Designing a nanobody against a Parvularcula HIT domain protein

The target is a HIT domain-containing protein from Parvularcula, possibly just one domain of it. The site lies mainly on two helical stretches, where small nonpolar side chains sit beside a few charged ones.

Target sequence: MTDLSDWQLDARLAAEAKSAAELELCRILLRDEHRFPWVVLVPRRANLSESFDLNDPDRALLWGEVDAVAAALKAVTGAAKINIAAFGNMVPQLHIHIVARSPEDPAWPGSAVGWATPEPYSSAPSFWADLLACLNLSER

Starting nanobody: DVQLQASGGGSVQAGGSLRLSCVASQNNINFKAEGWYRQVPGSQRERVALIVKENKRYAGSVEGRFTISRDNAKNSIYLQMNNLKPEDSAVYYCRAFDKRLYWGQGTQVTVSS

Here is the predicted structure of the unmutated complex.
């Protein structure tokens, strides 16, 4: 079996997502937290906990996709900054947070990751539709 | 490398109109997102308008008064600003995205009461 056919999204990451779409390597998750435009990229390769566990082509593809999504997120949200972080202390499956930040957001200037209990969206955020359109993607 | 040239600023009385233009230096660039921002001294740049494919978004303070549009044949985007108010006085910047973000130089808009 290929690495792609053996890959499964960790249930805890899935539970925190409102929607998803797929790039060549990563699944993009819309984090269900209305106070920050926040997506999570999960490379669809089995048995990854660190980015350096990827082979050279996939590692290059990962960071290319992270950069493309981060730049597009900044473009569609008008954010002052983008934060990119990988943690994994609770969910070891490799996943990259990409968060749009502004001086008006409630966690500024600290991290949005781990700041507070998530507050779900009441309806689909417009930035998600704009992001997918910008990346030429459809919802999963 | 892409350069954006913003123009069309100037002085106008309250209630007047202006049309800003932003022209890209390279032909046939397929920008994925384009927008207008404004800045008053001492503040962050504020997004005024955004266009992504056919979707247009506006800041609440300008909704109904400003219109963003694109002319791909001219490599241009526009901001039609109607019913201008003194609060609209700022330096206006265009921005475009394909794989990178590009900023135009600012054009001053001054609205007198």
């Amino acid at each position: 079996m290929t690495d792609l056919s053996d890959w499964q999204l960790d249930a805890r990451l899935a539970a925190e997502a409102k929607s998803a779409a797929e790039l060549e390597l990563c699944r993009i998750l819309l984090r269900d937290e209305h106070r920050f435009p926040w997506v999570v990229l999960v490379p669809r390769r089995a048995n990854l906990s660190e980015s350096f566990d990827l082979n050279d082509p996939d590692r290059a593809l990962l960071w290319g996709e992270v950069d493309a999504v981060a730049a597009a997120l900044k473009a569609v949200t008008g954010a002052a900054k983008i934060n990119i972080a990988a943690f994994g202390n609770m969910v070891p499956q490799l996943h990259i947070h990409i968060v749009a930040r502004s001086p008006e957001d409630p966690a500024w200037p600290g991290s949005a990751v781990g700041w507070a209990t998530p507050e779900p969206y009441s309806s689909a955020p417009s930035f998600w539709a704009d992001l997918l359109a910008c990346l030429n993607l459809s919802e999963r | 490398d892409v350069q954006l040239q913003a123009s069309g600023g100037g002085s106008v009385q309250a209630g007047g109109s202006l049309r800003l233009s932003c022209v890209a230096s390279q032909n046939n660039i397929n920008f994925k997102a384009e927008g207008w921002y404004r800045q008053v001294p001492g503040s962050q740049r504020e997004r005024v308008a955004l266009i992504v494919k056919e979707n247009k978004r506006y800041a609440g303070s300008v909704e109904g008064r400003f219109t963003i549009s694109r002319d791909n044949a001219k490599n241009s985007i526009y901001l039609q600003m109607n019913n201008l108010k003194p609060e609209d006085s700022a330096v206006y910047y265009c921005r475009a995205f394909d794989k990178r973000l590009y900023w135009g130089q600012g054009t001053q808009v001054t609205v007198s009461s």

Residues are numbered sequentially along each chain, without an antibody numbering scheme. All structures and changes in binding are computed predictions, unconfirmed by measurement.

In the starting model, the binder's CDR3 loop lies against target residues A71 to A75, while CDR2 reaches the target's V76, D130, A133 and C134. Each step modifies the incumbent, the best design so far, which is initially the starting nanobody.

Binder R57, in CDR2, forms a salt bridge with target D130. What is the predicted binding outcome of R57G? A large reduction. The variant has no reliable pose. Glycine removes the charge and loosens the backbone, either of which could be costly.

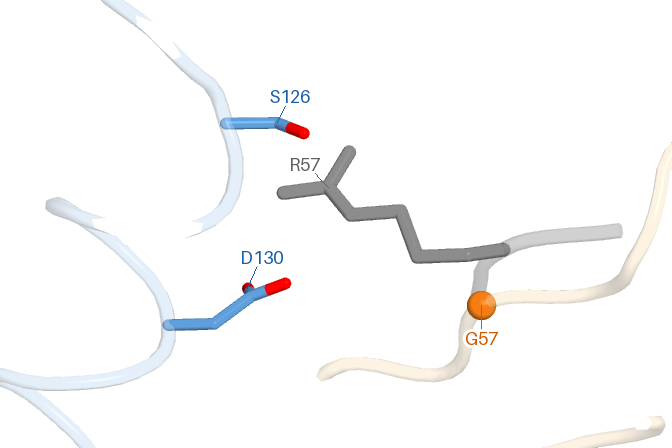
R57G near target S126 and D130, with the old side chain in gray, the new in orange and target residues in blue. Dashes in these pictures mark polar contacts in a single prediction; the text follows the consensus of the predictions, so the two can differ.

Binder F97, in CDR3, rests against target A71, A72, A75 and C134. Is the F97W variant expected to bind better than the incumbent? No, it is about on par, and F97 stays. Tryptophan hydrogen-bonds to the backbone of target A68 and touches A68, A71, A72, C134 and L135, but leaves A75. Binder A33 and L101 also gain contact with target C134 and A71, respectively. The cost of fitting a larger ring may cancel these gains.

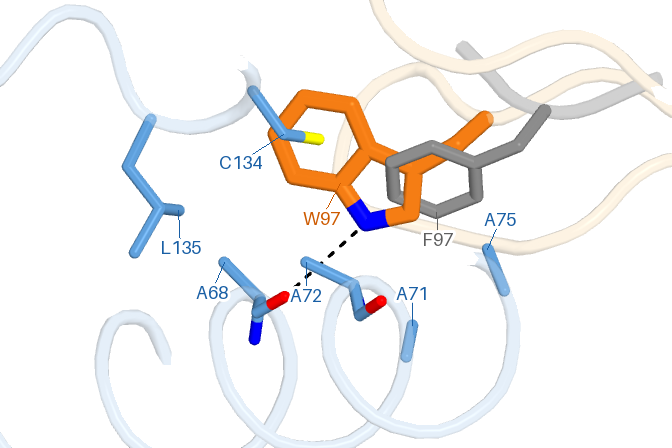
F97W with target A68, A71, A72, A75, C134 and L135.

R57I puts a branched hydrocarbon in place of the binder arginine that pairs with target D130. Is its computed effect on affinity positive, negative or null? Strongly negative. No dependable bound arrangement emerges, and it seems that nonpolar bulk cannot stand in for the ion pair.

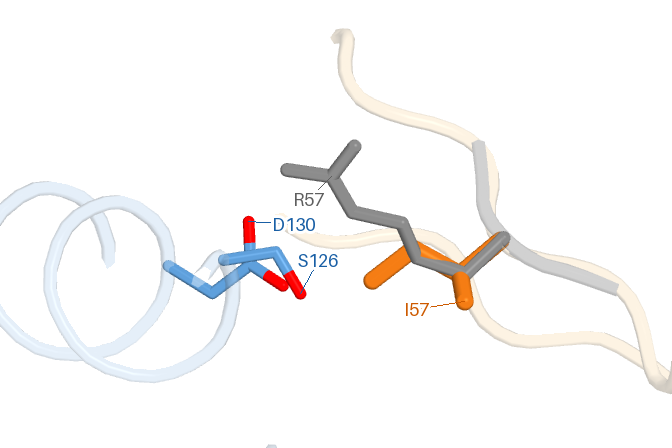
R57I laid onto the earlier design's pose, with target S126 and D130.

Binder K32, in CDR1, touches target C134, and binder K53, in CDR2, touches target A133. Does combining K32R with K53G favour predicted binding or disfavour it? It disfavours it. The pose becomes uncertain. Arginine's broader tip or the loss of lysine's packing on A133 could be responsible, but the two substitutions cannot be separated here.

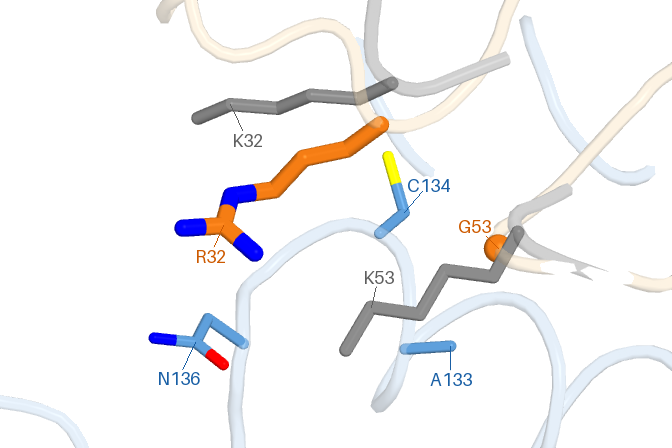
K32R and K53G with target A133, C134 and N136.

R57Y offers target D130 an aromatic ring and a hydroxyl in place of its salt-bridge partner. What happens to modelled binding? It falls sharply, and the binder cannot be placed with confidence. Tyrosine can donate a hydrogen bond, but that is apparently no replacement for arginine's charge and reach.

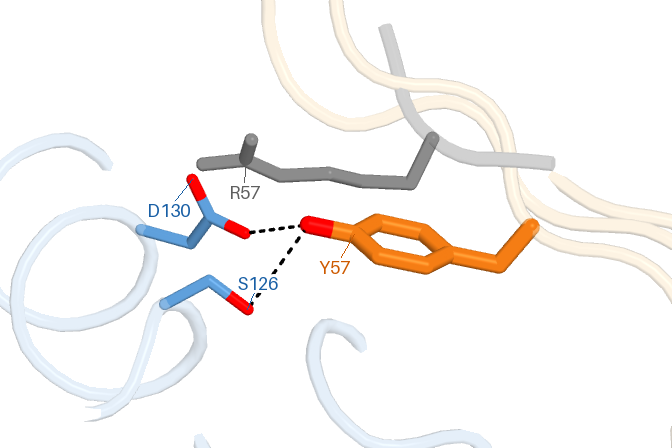
R57Y with target S126 and D130.

K32M removes the binder's charge beside target C134, while R57N puts a short amide opposite target D130. Is this pair a predicted improvement over the incumbent? No, it is a large setback, with no trustworthy pose. Given the other substitutions at binder position 57, losing the salt bridge could account for the result, so the effect of K32M remains unknown.

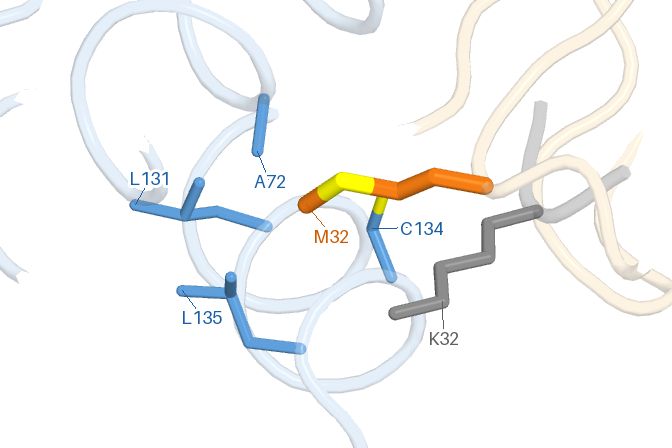
K32M laid onto the earlier design's pose, with target A72, L131, C134 and L135.

Binder L50, in CDR2, sits against target V76. Is the expected effect of L50I on affinity positive, negative or null? Negative. Isoleucine still meets V76, binder Y37 gains a hydrogen bond to the backbone of target A75, and binder R57 adds packing against target D130. These contacts do not explain the loss, though branching nearer the backbone may fit less comfortably.

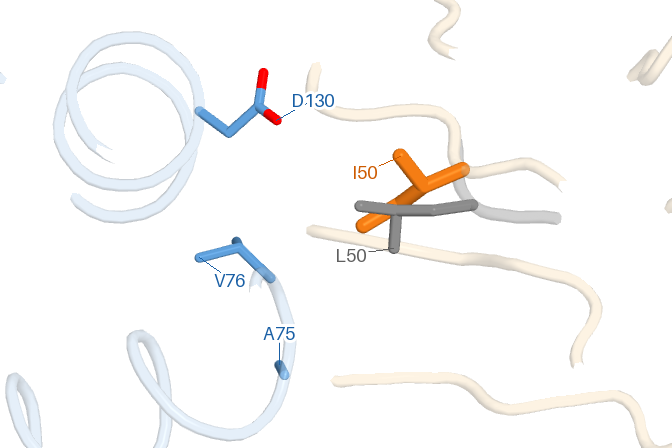
L50I with target A75, V76 and D130.

Binder N55, in CDR2, only grazes target D130. Does N55F favour or disfavour binding in the model? It strongly disfavours it. No clear pose remains to inspect, but a large nonpolar ring is plausibly a poor neighbour for a carboxylate and may crowd the nearby salt bridge.

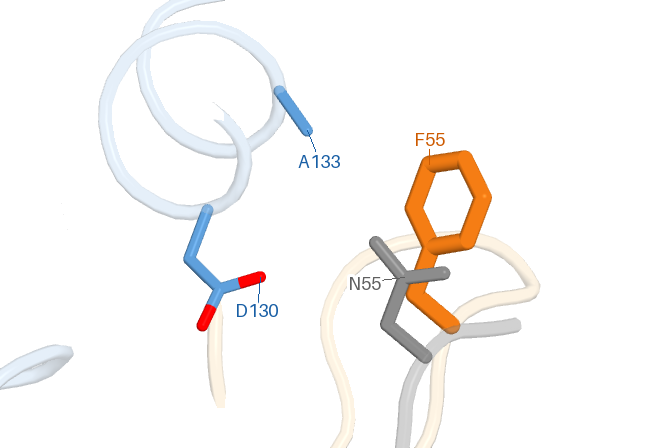
N55F with target D130 and A133.

Binder L101, in CDR3, lies against target K74 and A75. What is the predicted outcome of L101R? A large reduction in binding, with the binder's placement left in doubt. Leucine suits alanine and the hydrocarbon stem of lysine, whereas arginine probably brings like charges together. The starting nanobody remains the incumbent.

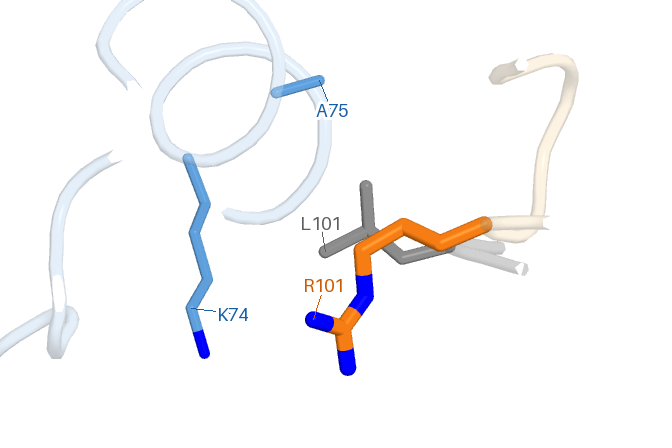
L101R with target K74 and A75.

F97L trades the binder's ring over target A71, A72, A75 and C134 for a smaller aliphatic side chain. Is this variant expected to bind better than the incumbent? Yes, it is an improvement, and it becomes the incumbent. Leucine keeps the alanine contacts and gives up C134. It may sit more easily on this stretch of helix, suggesting that fit matters more than breadth of contact.

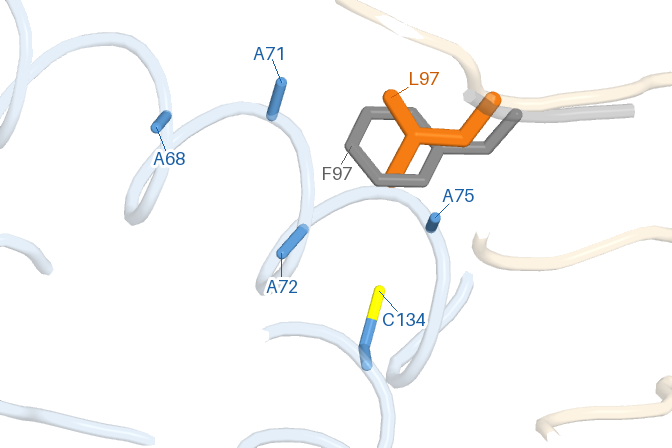
F97L with target A68, A71, A72, A75 and C134.

L50F enlarges the binder residue that rests on target V76. Is its computed effect on affinity positive, negative or null? Negative, so L50 stays. Phenylalanine reaches target A75 as well as V76, and binder R47 gains a hydrogen bond to the A75 backbone. The added contacts again leave the decline unexplained; this position may simply suit leucine's shape.

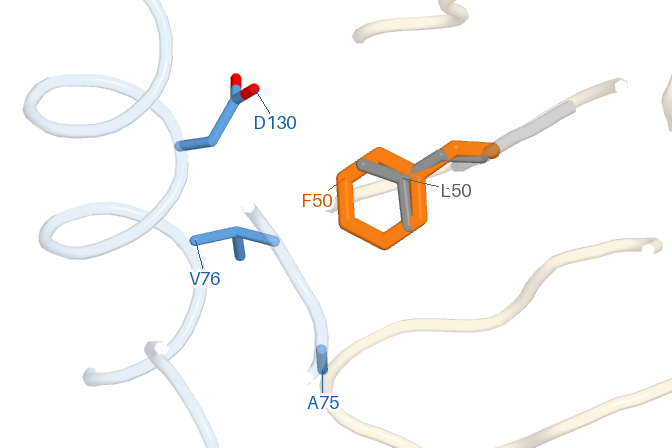
L50F with target A75, V76 and D130.

In the incumbent, binder K32 makes only glancing contact with target C134. Does K32Y favour predicted binding or disfavour it? It disfavours it heavily, and no convincing pose is found. A rigid ring may not fit where flexible lysine does. That would be consistent with the earlier variants at this position, although both carry a second substitution.

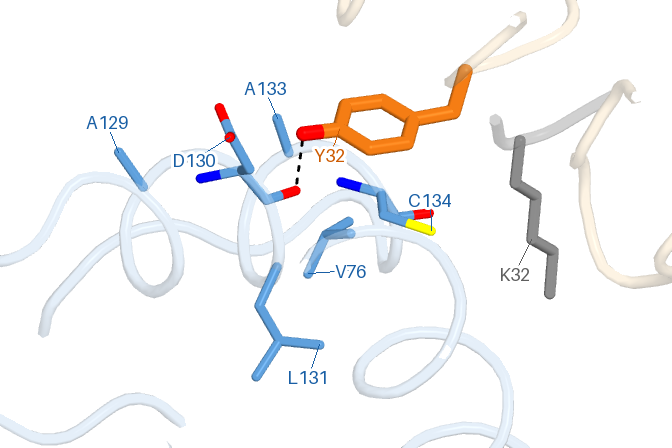
K32Y with target V76, A129, D130, L131, A133 and C134.

Binder L97 covers target A71, A72 and A75. What is the modelled binding outcome of L97Y? A reduction. Tyrosine keeps those contacts, regains target C134 and hydrogen-bonds to the backbone of target A68. As with tryptophan, that bond brings no net benefit, perhaps because an aromatic ring fits less well here than leucine.

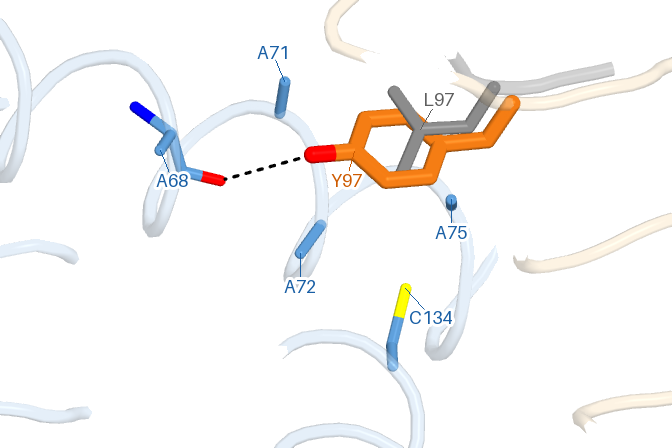
L97Y with target A68, A71, A72, A75 and C134.

Binder N28 and E34, both in CDR1, have no consistent contact with the target. Is the variant with N28G and E34A a predicted improvement over the incumbent? Yes, and both substitutions are carried forward alongside F97L. Neither new residue touches the target consistently, so contacts offer no explanation. Glycine might ease a turn, or alanine might remove an awkwardly placed charge, but neither can be credited alone.

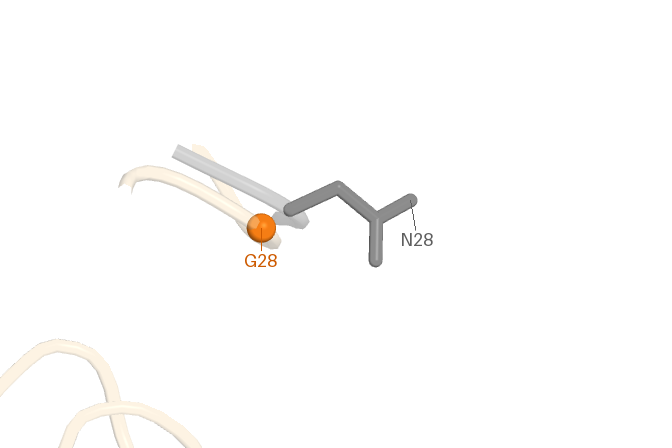
N28G, with no target residue near enough to draw.

L97A trims the binder side chain over target A71, A72 and A75 to a methyl group. Is the expected effect on affinity positive, negative or null? Strongly negative, with no reliable pose. Alanine is probably too short to reach the equally small target side chains, so the benefit of shrinking this residue has a limit.

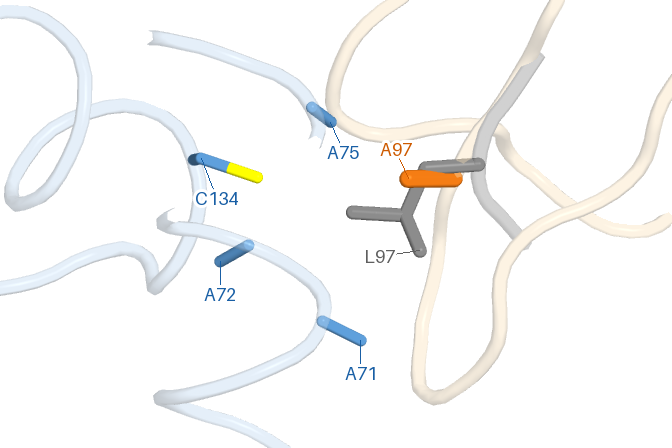
L97A with target A71, A72, A75 and C134.

Binder K56 lies between N55 and R57 in CDR2 and makes no lasting contact with the target. Does K56L favour computed binding or disfavour it? It favours it, and the substitution joins the incumbent. Leucine makes no lasting contact either, but binder N55 now hydrogen-bonds to target D130. The gain may be indirect, arising from a loop that presents its polar side chains better.

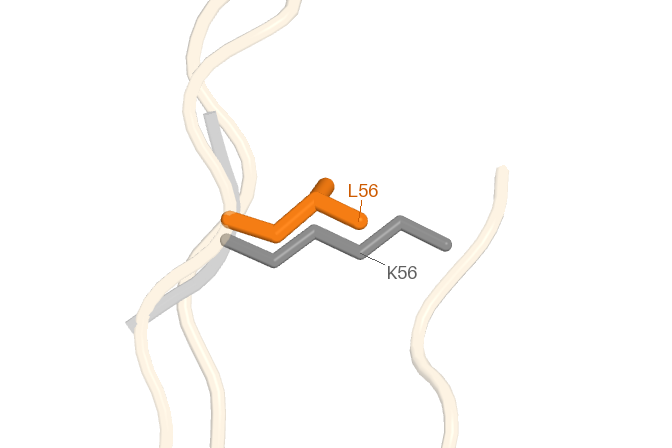
K56L, with no target residue close enough to be shown.

L50D replaces the binder leucine on target V76 with a short, acidic side chain. What is the predicted binding outcome? A large reduction, so the incumbent stands. Aspartate has no stable target contact, and the binder adopts a different pose. The likely cause is lost nonpolar packing, together with the cost of burying a charge against valine.

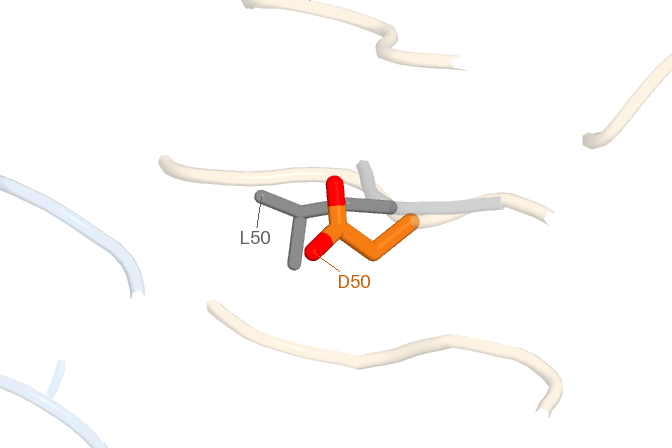
L50D with the old binder laid onto the new pose and no target residue near enough to draw.

The best design overall carries N28G, E34A, K56L and F97L. It is predicted to bind far better than the starting nanobody, and its interface is modelled with confidence.

Final sequence: DVQLQASGGGSVQAGGSLRLSCVASQNGINFKAAGWYRQVPGSQRERVALIVKENLRYAGSVEGRFTISRDNAKNSIYLQMNNLKPEDSAVYYCRALDKRLYWGQGTQVTVSS

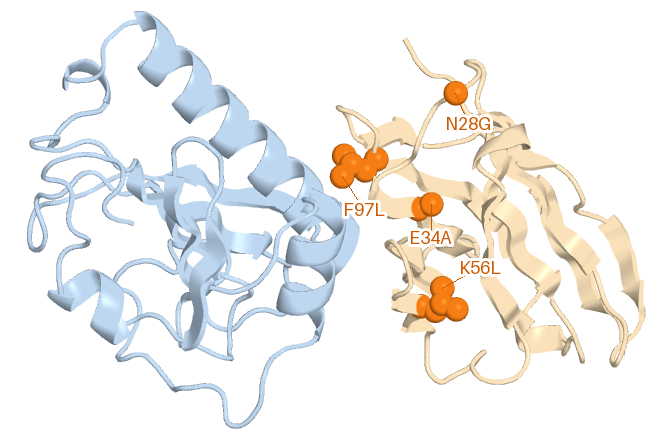
The whole final complex, with the target in pale blue, the binder in pale orange and side chains that differ from the start as orange spheres.

The predictions favour a binder that meets the target's small nonpolar residues with medium-sized aliphatic side chains: L97 on target A71, A72 and A75, L50 on target V76, and L101 on target K74 and A75. Leucine fares best among the residues tried at each of these positions, although arginine is the only alternative tried at 101.

At target D130, they favour polar partners, with binder R57 supplying a salt bridge and binder N55 a hydrogen bond. The final model also has binder V52 against target D130, A133 and C134, binder K53 touching target A133 and hydrogen-bonding to N136, and binder framework residue R47 hydrogen-bonding to the backbone of target V76, though no step tests these in isolation. Away from direct contact, the binder is predicted to benefit from L56 and from G28 and A34 taken together.

In the binder, the predictions argue against replacing R57, putting aromatic rings at 32, 50 or 55, introducing a negative charge at 50 or a positive one at 101, and either enlarging L97 to a ring or cutting it to alanine. On this surface, they appear to reward matching shape and charge more than additional contacts.